# How a nanobody meets the helical face of a nuclear pore complex subunit

The surface covered by this nanobody was largely helical, with a patch of hydrophobic side chains lying beside a row of acidic ones. It belonged to a Flavobacteriales protein annotated as a nuclear pore complex subunit, of which the sequence below may be a single domain.

Target sequence: MENINYLATEKTPEVNFDFQKGEFLVRGISIPENTVDFYHGLIFALREYAKDPQPNSILRIGLEYFNTSTSVIILKILNALEMAETSKVEVIWYYEEDDIEMEEVGLDFKEMTSVSFNLHPVEDLYAV

Starting nanobody (VHH) sequence: EVQLVESGGGLVQAGGSLRLSCVASGIDVSESYLAWYRQPPGNERDWVATIGRRLILFADSVKGRFTVSRDNAKNTLYLQMNSLEPEDTATYYCWDRRNKIWGQGTLVTVSS

Computed backbone of the complex, before any changes:
């Protein structure tokens, strides 16, 4: 599988998917004009990865802001990683320390997935 | 013992509305992660909606027409279904993700 690297824009996050290392990053702002168009290929690639994953997989999510349609996408990403049954999967939800709303959103996703999901407060989402 | 009991199903004409209830015992609805699923005749159960602390998520097929709410005093989860279509005909189930418990379901039939 070829790695996927998207630069951040004002409406879409930075994305770095390294399938050889099992290391995945989604960071920034997610308010795409067409959410399906932006994420469909990423979700497909994660589902394909889950069929023959690395022994360890880590997804780092650090979203400063996202729209409602991205919420369902995040759930689909988590469900795709649940399919990687032969991998030790960890998800790290980064949020800025004083962002109570984003912390509570992270707690909701933690309860909605069976993969290891850990919340990590930071001062700067972009310094991780 | 955790139990979930759905009610409020029935026959309704297309364009109509129904409110379903899921009465819980053995858990606190205000602290729970509950979902609505539906099973159309002859088909598998499909996800409809999930409610958490901040997130309320809906399947694309019902977004904008259905809402969810809690009544903590009655320990009840509601599904408000508006602008019903014949394709919404199904048995509707409440599900507790944490305890993996289903309710018995309530039948909704939408006629044209």
């Amino acid at each position: 599988m070829e790695n996927i690297n998207y630069l951040a824009t004002e409406k879409t996050p930075e994305v770095n998917f390294d399938f050889q290392k099992g290391e995945f990053l989604v960071r920034g702002i997610s308010i795409p004009e067409n959410t399906v168009d932006f994420y469909h290929g990423l979700i497909f690639a994660l589902r394909e990865y889950a069929k023959d994953p690395q022994p360890n997989s880590i997804l780092r999510i650090g979203l400063e802001y996202f729209n409602t349609s991205t919420s369902v996408i995040i759930l689909k990403i988590l469900n795709a990683l649940e399919m990687a049954e032969t991998s030790k999967v960890e998800v790290i939800w980064y949020y800025e320390e004083d962002d109570i709303e984003m912390e509570e959103v992270g707690l909701d996703f933690k309860e909605m997935t069976s993969v290891s999901f850990n919340l990590h407060p930071v001062e700067d989402l972009y310094a991780v | 013992e955790v139990q979930l009991v759905e009610s409020g199903g029935g026959l309704v004409q297309a364009g109509g509305s129904l409110r379903l209830s899921c009465v819980a015992s053995g858990i606190d609805v205000s602290e729970s992660y509950l979902a609505w699923y539906r099973q159309p005749p002859g088909n598998e159960r499909d996800w409809v909606a999930t409610i958490g602390r901040r997130l309320i998520l809906f399947a694309d097929s019902v977004k904008g027409r259905f809402t969810v709410s809690r009544d903590n005093a009655k320990n009840t989860l509601y599904l408000q279904m508006n602008s019903l279509e014949p394709e919404d005909t199904a048995t509707y189930y409440c599900w507790d993700r944490r305890n993996k418990i289903w309710g018995q379901g309530t039948l909704v039939t939408v006629s044209s």

All structures and changes in binding were predicted by computation, and none was checked by measurement. Residues are numbered sequentially along each chain, not by an antibody scheme. Each design was made by mutating the best binder so far, called the running best.

## CDR2 and its neighbouring loops

The first design, L55Y, changed a CDR2 leucine that lay against the target's Val105, Asp108, Phe109 and Met112 and made a backbone hydrogen bond to that aspartate. With L55Y introduced, the predicted affinity fell sharply, and the starting design remained the running best. The variant could not be placed reliably on the target. Tyrosine was probably too large and polar for the space that leucine had filled.

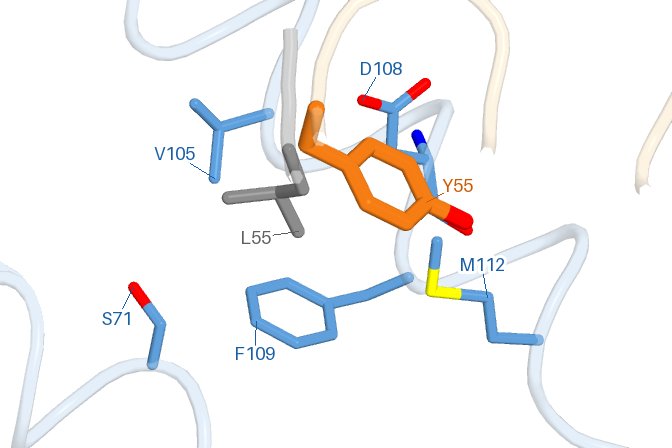
L55Y laid onto the earlier pose, with the old side chain gray, the new one orange, and target Ser71, Val105, Asp108, Phe109 and Met112 blue. These views use one predicted model apiece and draw its polar contacts as dashes; the description keeps to bonds found in a majority of the models.

R53E+R97K altered both CDR2 and CDR3. Binder Arg53 had a backbone hydrogen bond to target Asp108, while binder Arg97 hydrogen-bonded to the backbone of target Glu111 and Met112 and leaned on the methionine. According to the structural model, the pair greatly decreased binding, and it was dropped. No dependable pose emerged. The acidic surface may have repelled the new glutamate, but neither mutation was tested alone.

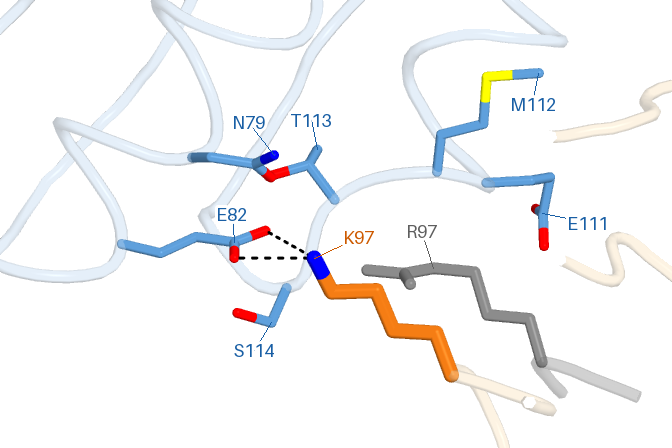
R97K with target Asn79, Glu82, Glu111, Met112, Thr113 and Ser114.

Y33I+R54K came next. In CDR1, Tyr33 hydrogen-bonded to target Asp108 and rested on it and on target Glu111. Binder Arg54 lay along the target's Glu101, Glu104 and Val105, with a salt bridge to Glu104 and a backbone hydrogen bond to target Asp108. Were the pair adopted, the target was predicted to be held about equally tightly, so the running best stood.

Binder Lys54 kept the arginine's contacts. Binder Ile33 lost the hydrogen bond but reached target Met112, and binder Arg53 gained packing against target Asp108 and a salt bridge to target Glu111. These gains and losses may have cancelled.

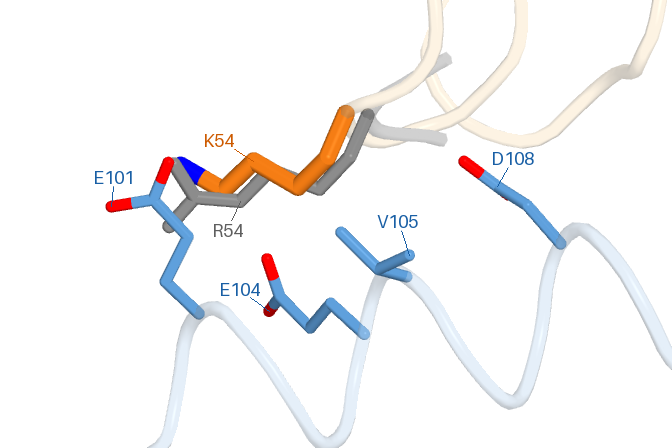
R54K with target Glu101, Glu104, Val105 and Asp108.

G52V added a side chain in CDR2, where glycine had only grazed the target's Asp108 and Met112. Set against the running best, the variant's computed affinity came out far behind. Its placement was uncertain, but a branched side chain plausibly crowded the helix or distorted the loop. A glycine with little contact need not have much room around it.

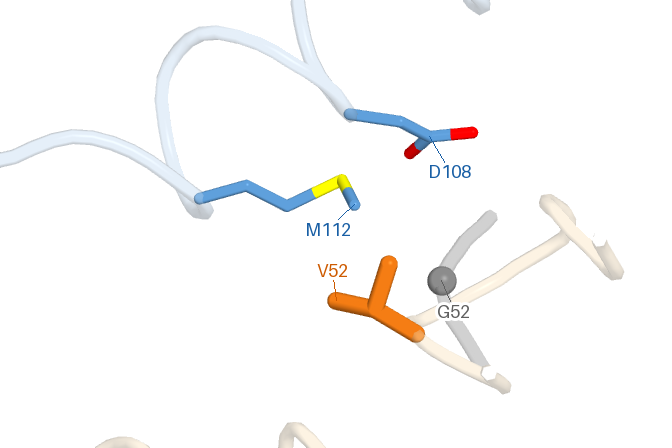
G52V with target Asp108 and Met112.

L55S shortened the leucine that nestled among the target's Val105, Asp108, Phe109 and Met112. Against the running best, it lost heavily on predicted affinity. There was no trustworthy pose to inspect, although a small, polar serine would be expected to cover the hydrophobic patch poorly.

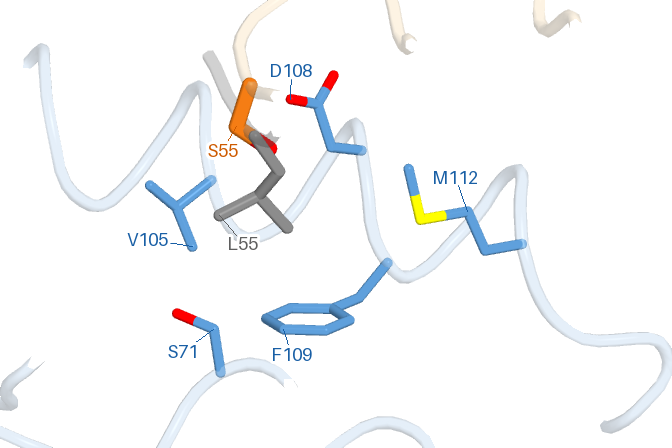
L55S laid onto the earlier pose, with target Ser71, Val105, Asp108, Phe109 and Met112.

## The target's glutamates

R98D reversed the charge of a CDR3 arginine that formed a salt bridge with target Glu111. With this mutation introduced, the modelled affinity fell, and the arginine stayed. The binding geometry was left unresolved. Repulsion between the new aspartate and the target's glutamate was a likely cause.

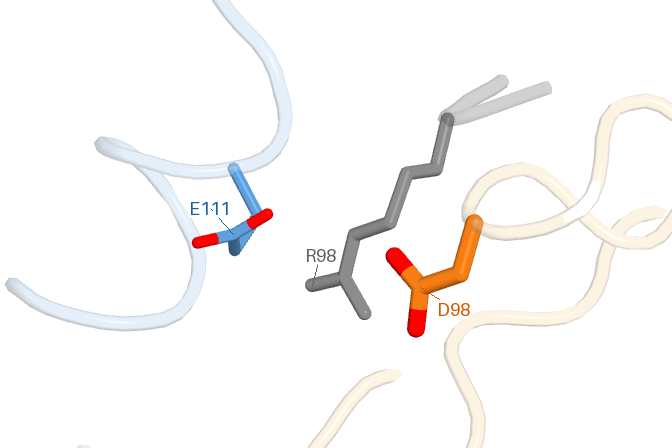
R98D with target Glu111.

R54E made a similar reversal in CDR2, where the arginine paired with target Glu104 and touched target Glu101 and Val105. According to the structural model, it decreased binding, and it was not kept. No clear pose was found, but a carboxylate would presumably sit badly beside the target's glutamates.

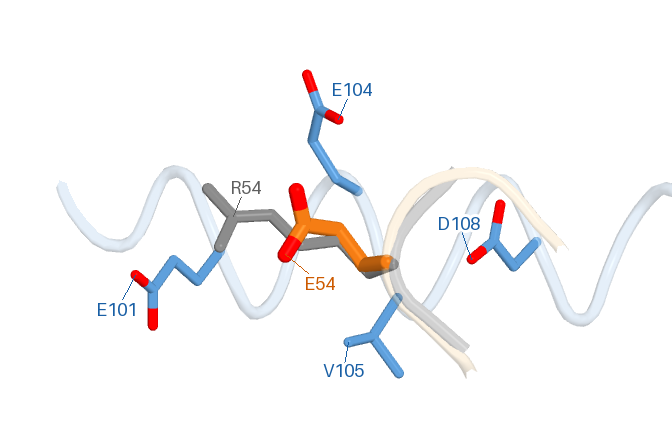
R54E with target Glu101, Glu104, Val105 and Asp108.

## The CDR2 loop around target Asp108

G52Y placed an aromatic ring where the binder's glycine had brushed target Asp108 and Met112. Were it adopted, the target was expected to be held far more weakly. The model offered no convincing arrangement, and, as with valine, lack of room was the simplest explanation.

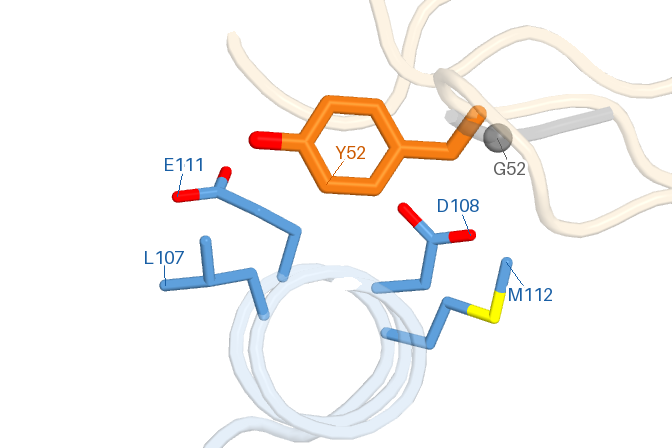
G52Y laid onto the earlier pose, with target Leu107, Asp108, Glu111 and Met112.

Y33R+G52N changed that same glycine along with the tyrosine that hydrogen-bonded to target Asp108 and touched target Glu111. The variant's predicted affinity came out far behind that of the running best. Its contacts could not be read with confidence, and this design alone could not apportion the loss between the mutations.

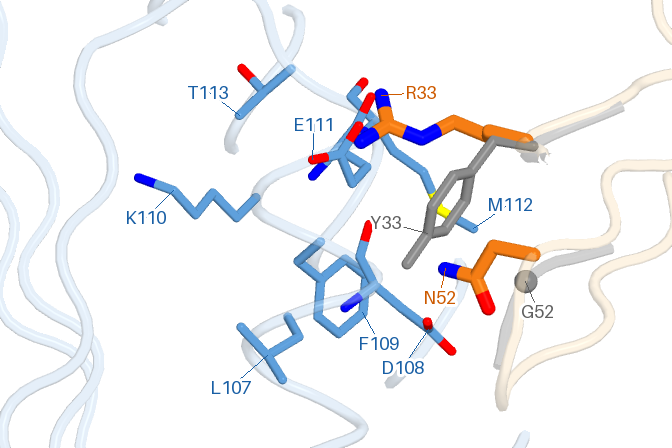
Y33R+G52N laid onto the earlier pose, with the target stretch from Leu107 to Thr113.

L55Q put an amide in place of the leucine that packed against target Val105, Asp108, Phe109 and Met112. Against the running best, it lost by a wide margin on computed affinity, with no reliable pose. Glutamine is fairly close to leucine in size, so the result suggested that polarity, shared with serine and tyrosine, was unwelcome here.

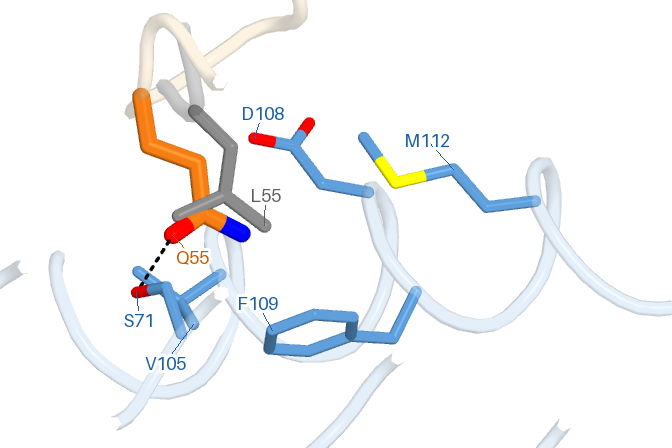
L55Q with target Ser71, Val105, Asp108, Phe109 and Met112.

Y33R+R54W replaced the tyrosine lying on target Asp108 and Glu111 and the arginine bridging to target Glu104. With both introduced, the predicted affinity dropped steeply. The variant found no well-defined position. Tryptophan may have been too bulky, but Y33R, never tried alone, could equally have been responsible.

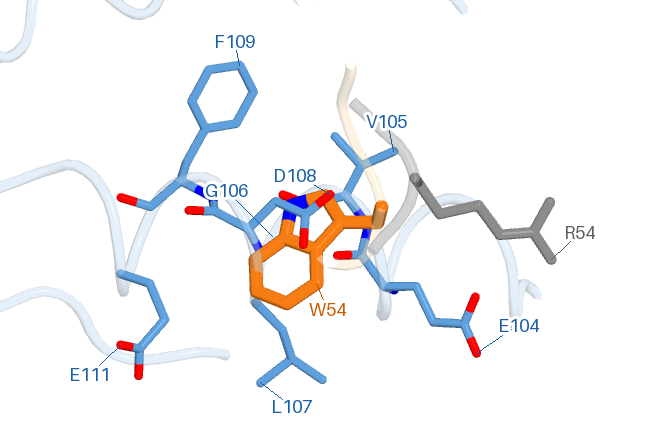
R54W laid onto the earlier pose, with target Glu104 through Phe109 and Glu111.

R54N exchanged the arginine that stretched along target Glu101, Glu104 and Val105 for a short, neutral amide. According to the structural model, binding decreased, and the running best was unchanged.

Binder Asn54 kept the backbone bond to target Asp108, packed against that residue, and added hydrogen bonds to it and to the backbone of target Glu104. Binder Trp47 and Leu57 reached target Val72 and Leu75, respectively, while binder Arg97 lost its bond to the backbone of target Glu111. The additions apparently did not repay the losses, which included the salt bridge and the packing on target Val105. A new hydrogen bond often gains little because both partners must first give up water.

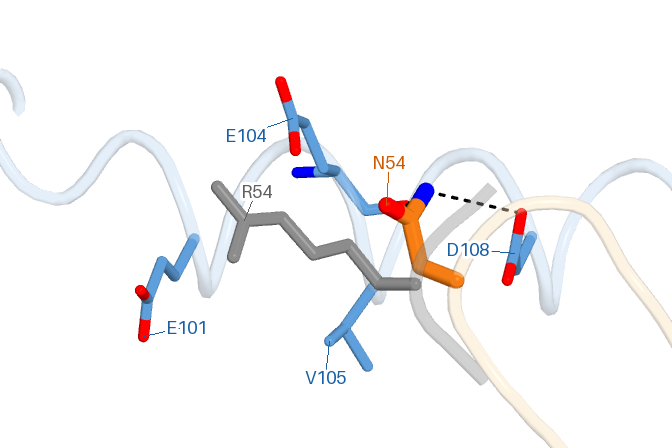
R54N with target Glu101, Glu104, Val105 and Asp108.

G52N on its own replaced the glycine that skimmed target Asp108 and Met112. Were it adopted, the target was predicted to be held much more weakly. Again no credible pose appeared, consistent with crowding. Asparagine here was thus enough for a large loss without Y33R.

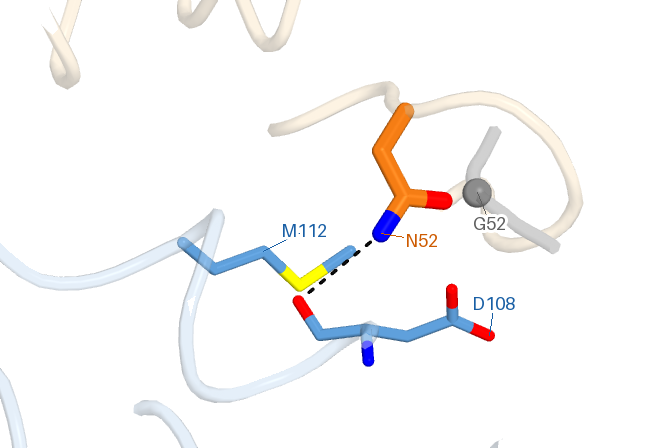
G52N with target Asp108 and Met112.

R53Q+R54V replaced both CDR2 arginines. Each had a backbone hydrogen bond to target Asp108, and binder Arg54 also had its salt bridge to target Glu104 and its contacts with target Glu101 and Val105. Set against the running best, the variant's predicted affinity came out far ahead, and it became the new running best.

Both backbone bonds survived. Binder Val54 packed against target Glu104, Val105 and Asp108, and binder Leu57 gained contact with target Leu75. A compact hydrophobic side chain may have fitted the helix well enough to outweigh the lost salt bridge, as asparagine had not. R53Q could also have contributed, so the credit belonged to the pair.

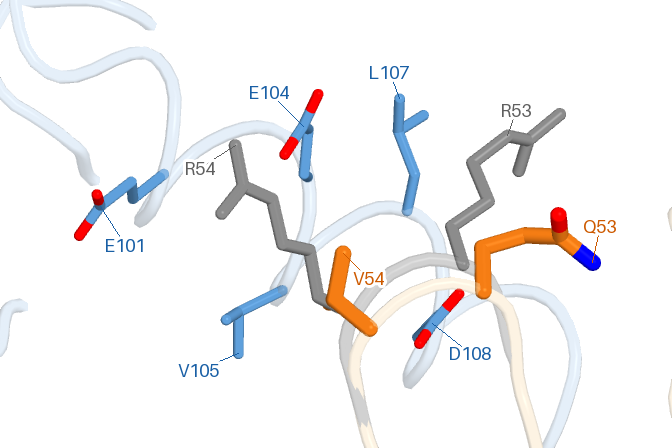
R53Q+R54V with target Glu101, Glu104, Val105, Leu107 and Asp108.

G52A, made on this new background, added a methyl group where glycine lightly touched target Asp108 and Met112. Against the running best, it roughly tied on modelled affinity and was not carried forward. Binder Ala52 packed against target Asp108, while target Met112 gained contact with binder Leu57 and lost it with binder Tyr33, Thr50 and Leu55. There seemed to be just enough room for a methyl, given some rearrangement.

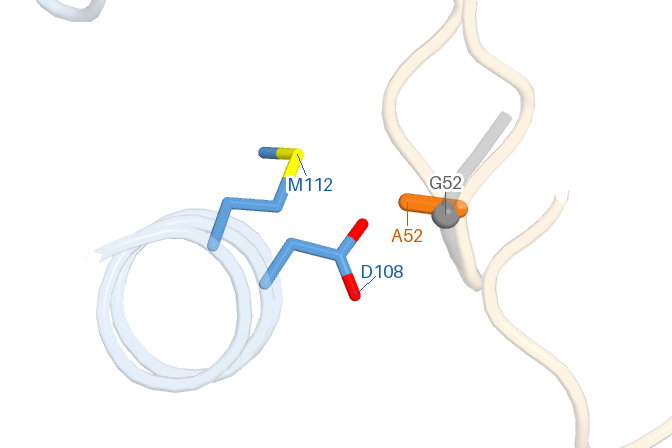
G52A with target Asp108 and Met112.

## CDR1 and CDR3 at the rim

E31T+R98Q changed a CDR1 glutamate that had no persistent target contact and the CDR3 arginine paired with target Glu111. With both introduced, the computed affinity held about steady, and neither was retained. Binder Thr31 also made no lasting contact, and binder Gln98 only grazed target Glu111. The salt bridge therefore looked dispensable in this background, suggesting that R98D had suffered mainly from its negative charge.

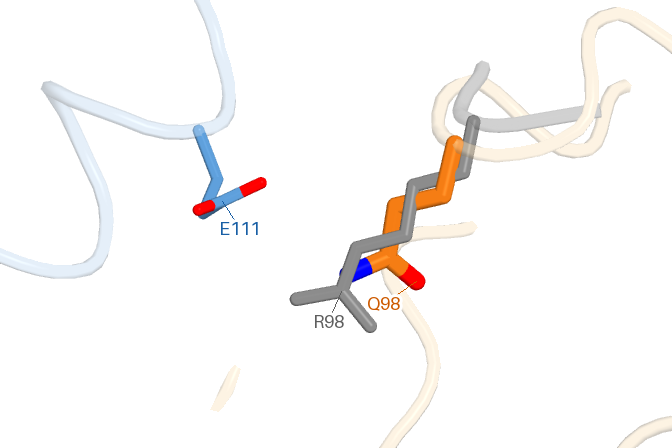
R98Q with target Glu111.

R97I replaced a CDR3 arginine that, in the running best, now formed a salt bridge with target Glu82 and lay against target Met112 and Thr113. According to the structural model, R97I increased binding, and the variant became the running best. Binder Ile97 made only glancing contact with target Glu111, so its contacts did not explain the gain.

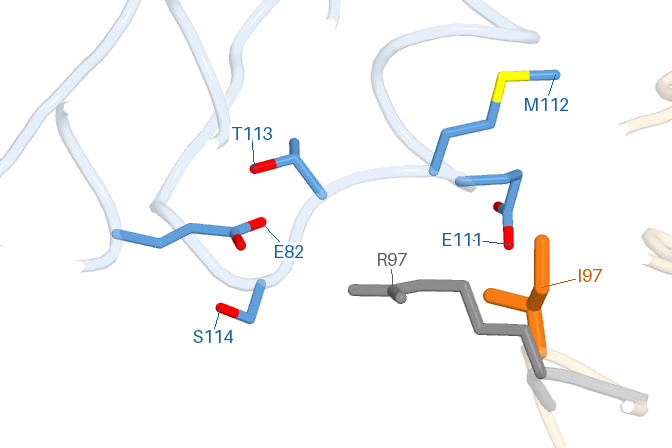
R97I with target Glu82, Glu111, Met112, Thr113 and Ser114.

## The interface as a whole

The best design overall carried R53Q+R54V+R97I. It was predicted to bind far better than the starting nanobody, and its interface was modelled with confidence.

Final nanobody sequence: EVQLVESGGGLVQAGGSLRLSCVASGIDVSESYLAWYRQPPGNERDWVATIGQVLILFADSVKGRFTVSRDNAKNTLYLQMNSLEPEDTATYYCWDIRNKIWGQGTLVTVSS

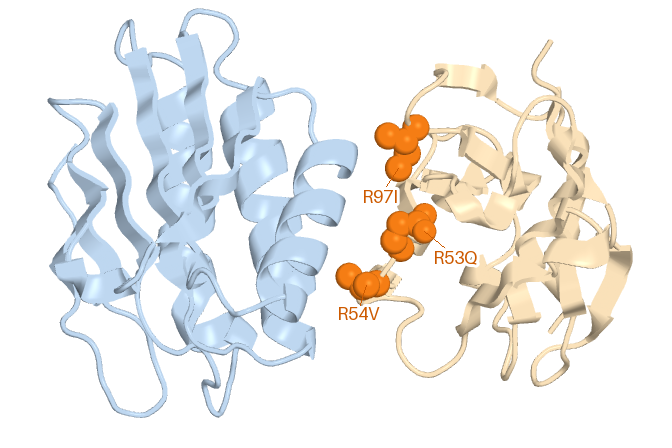
The whole final complex, with the target pale blue, the binder pale orange, and the side chains changed by R53Q+R54V+R97I as orange spheres.

The predictions favored an interface centred on CDR2, with binder positions 53 to 55 making backbone hydrogen bonds to target Asp108. Binder position 55 was best served by leucine, covering target Val105, Phe109 and Met112, and position 52 by glycine or at most alanine. Glutamine at binder position 53 with compact, hydrophobic valine at 54 was the preferred pair, and isoleucine was preferred to arginine at 97. Around this centre, binder Tyr33 hydrogen-bonded to target Asp108 and joined binder Thr50 on target Met112. Binder Leu57 covered target Ser71, Val72 and Leu75, framework Trp47 shared that leucine, and binder Arg98 paired with target Glu111.

The predictions disfavored polar replacements for binder Leu55, side chains larger than alanine at binder position 52, asparagine at 54, and acids at 54 or 98. Although the target surface was acidic, the best design had shed three arginines, and what the predictions favored was close hydrophobic packing around preserved backbone hydrogen bonds.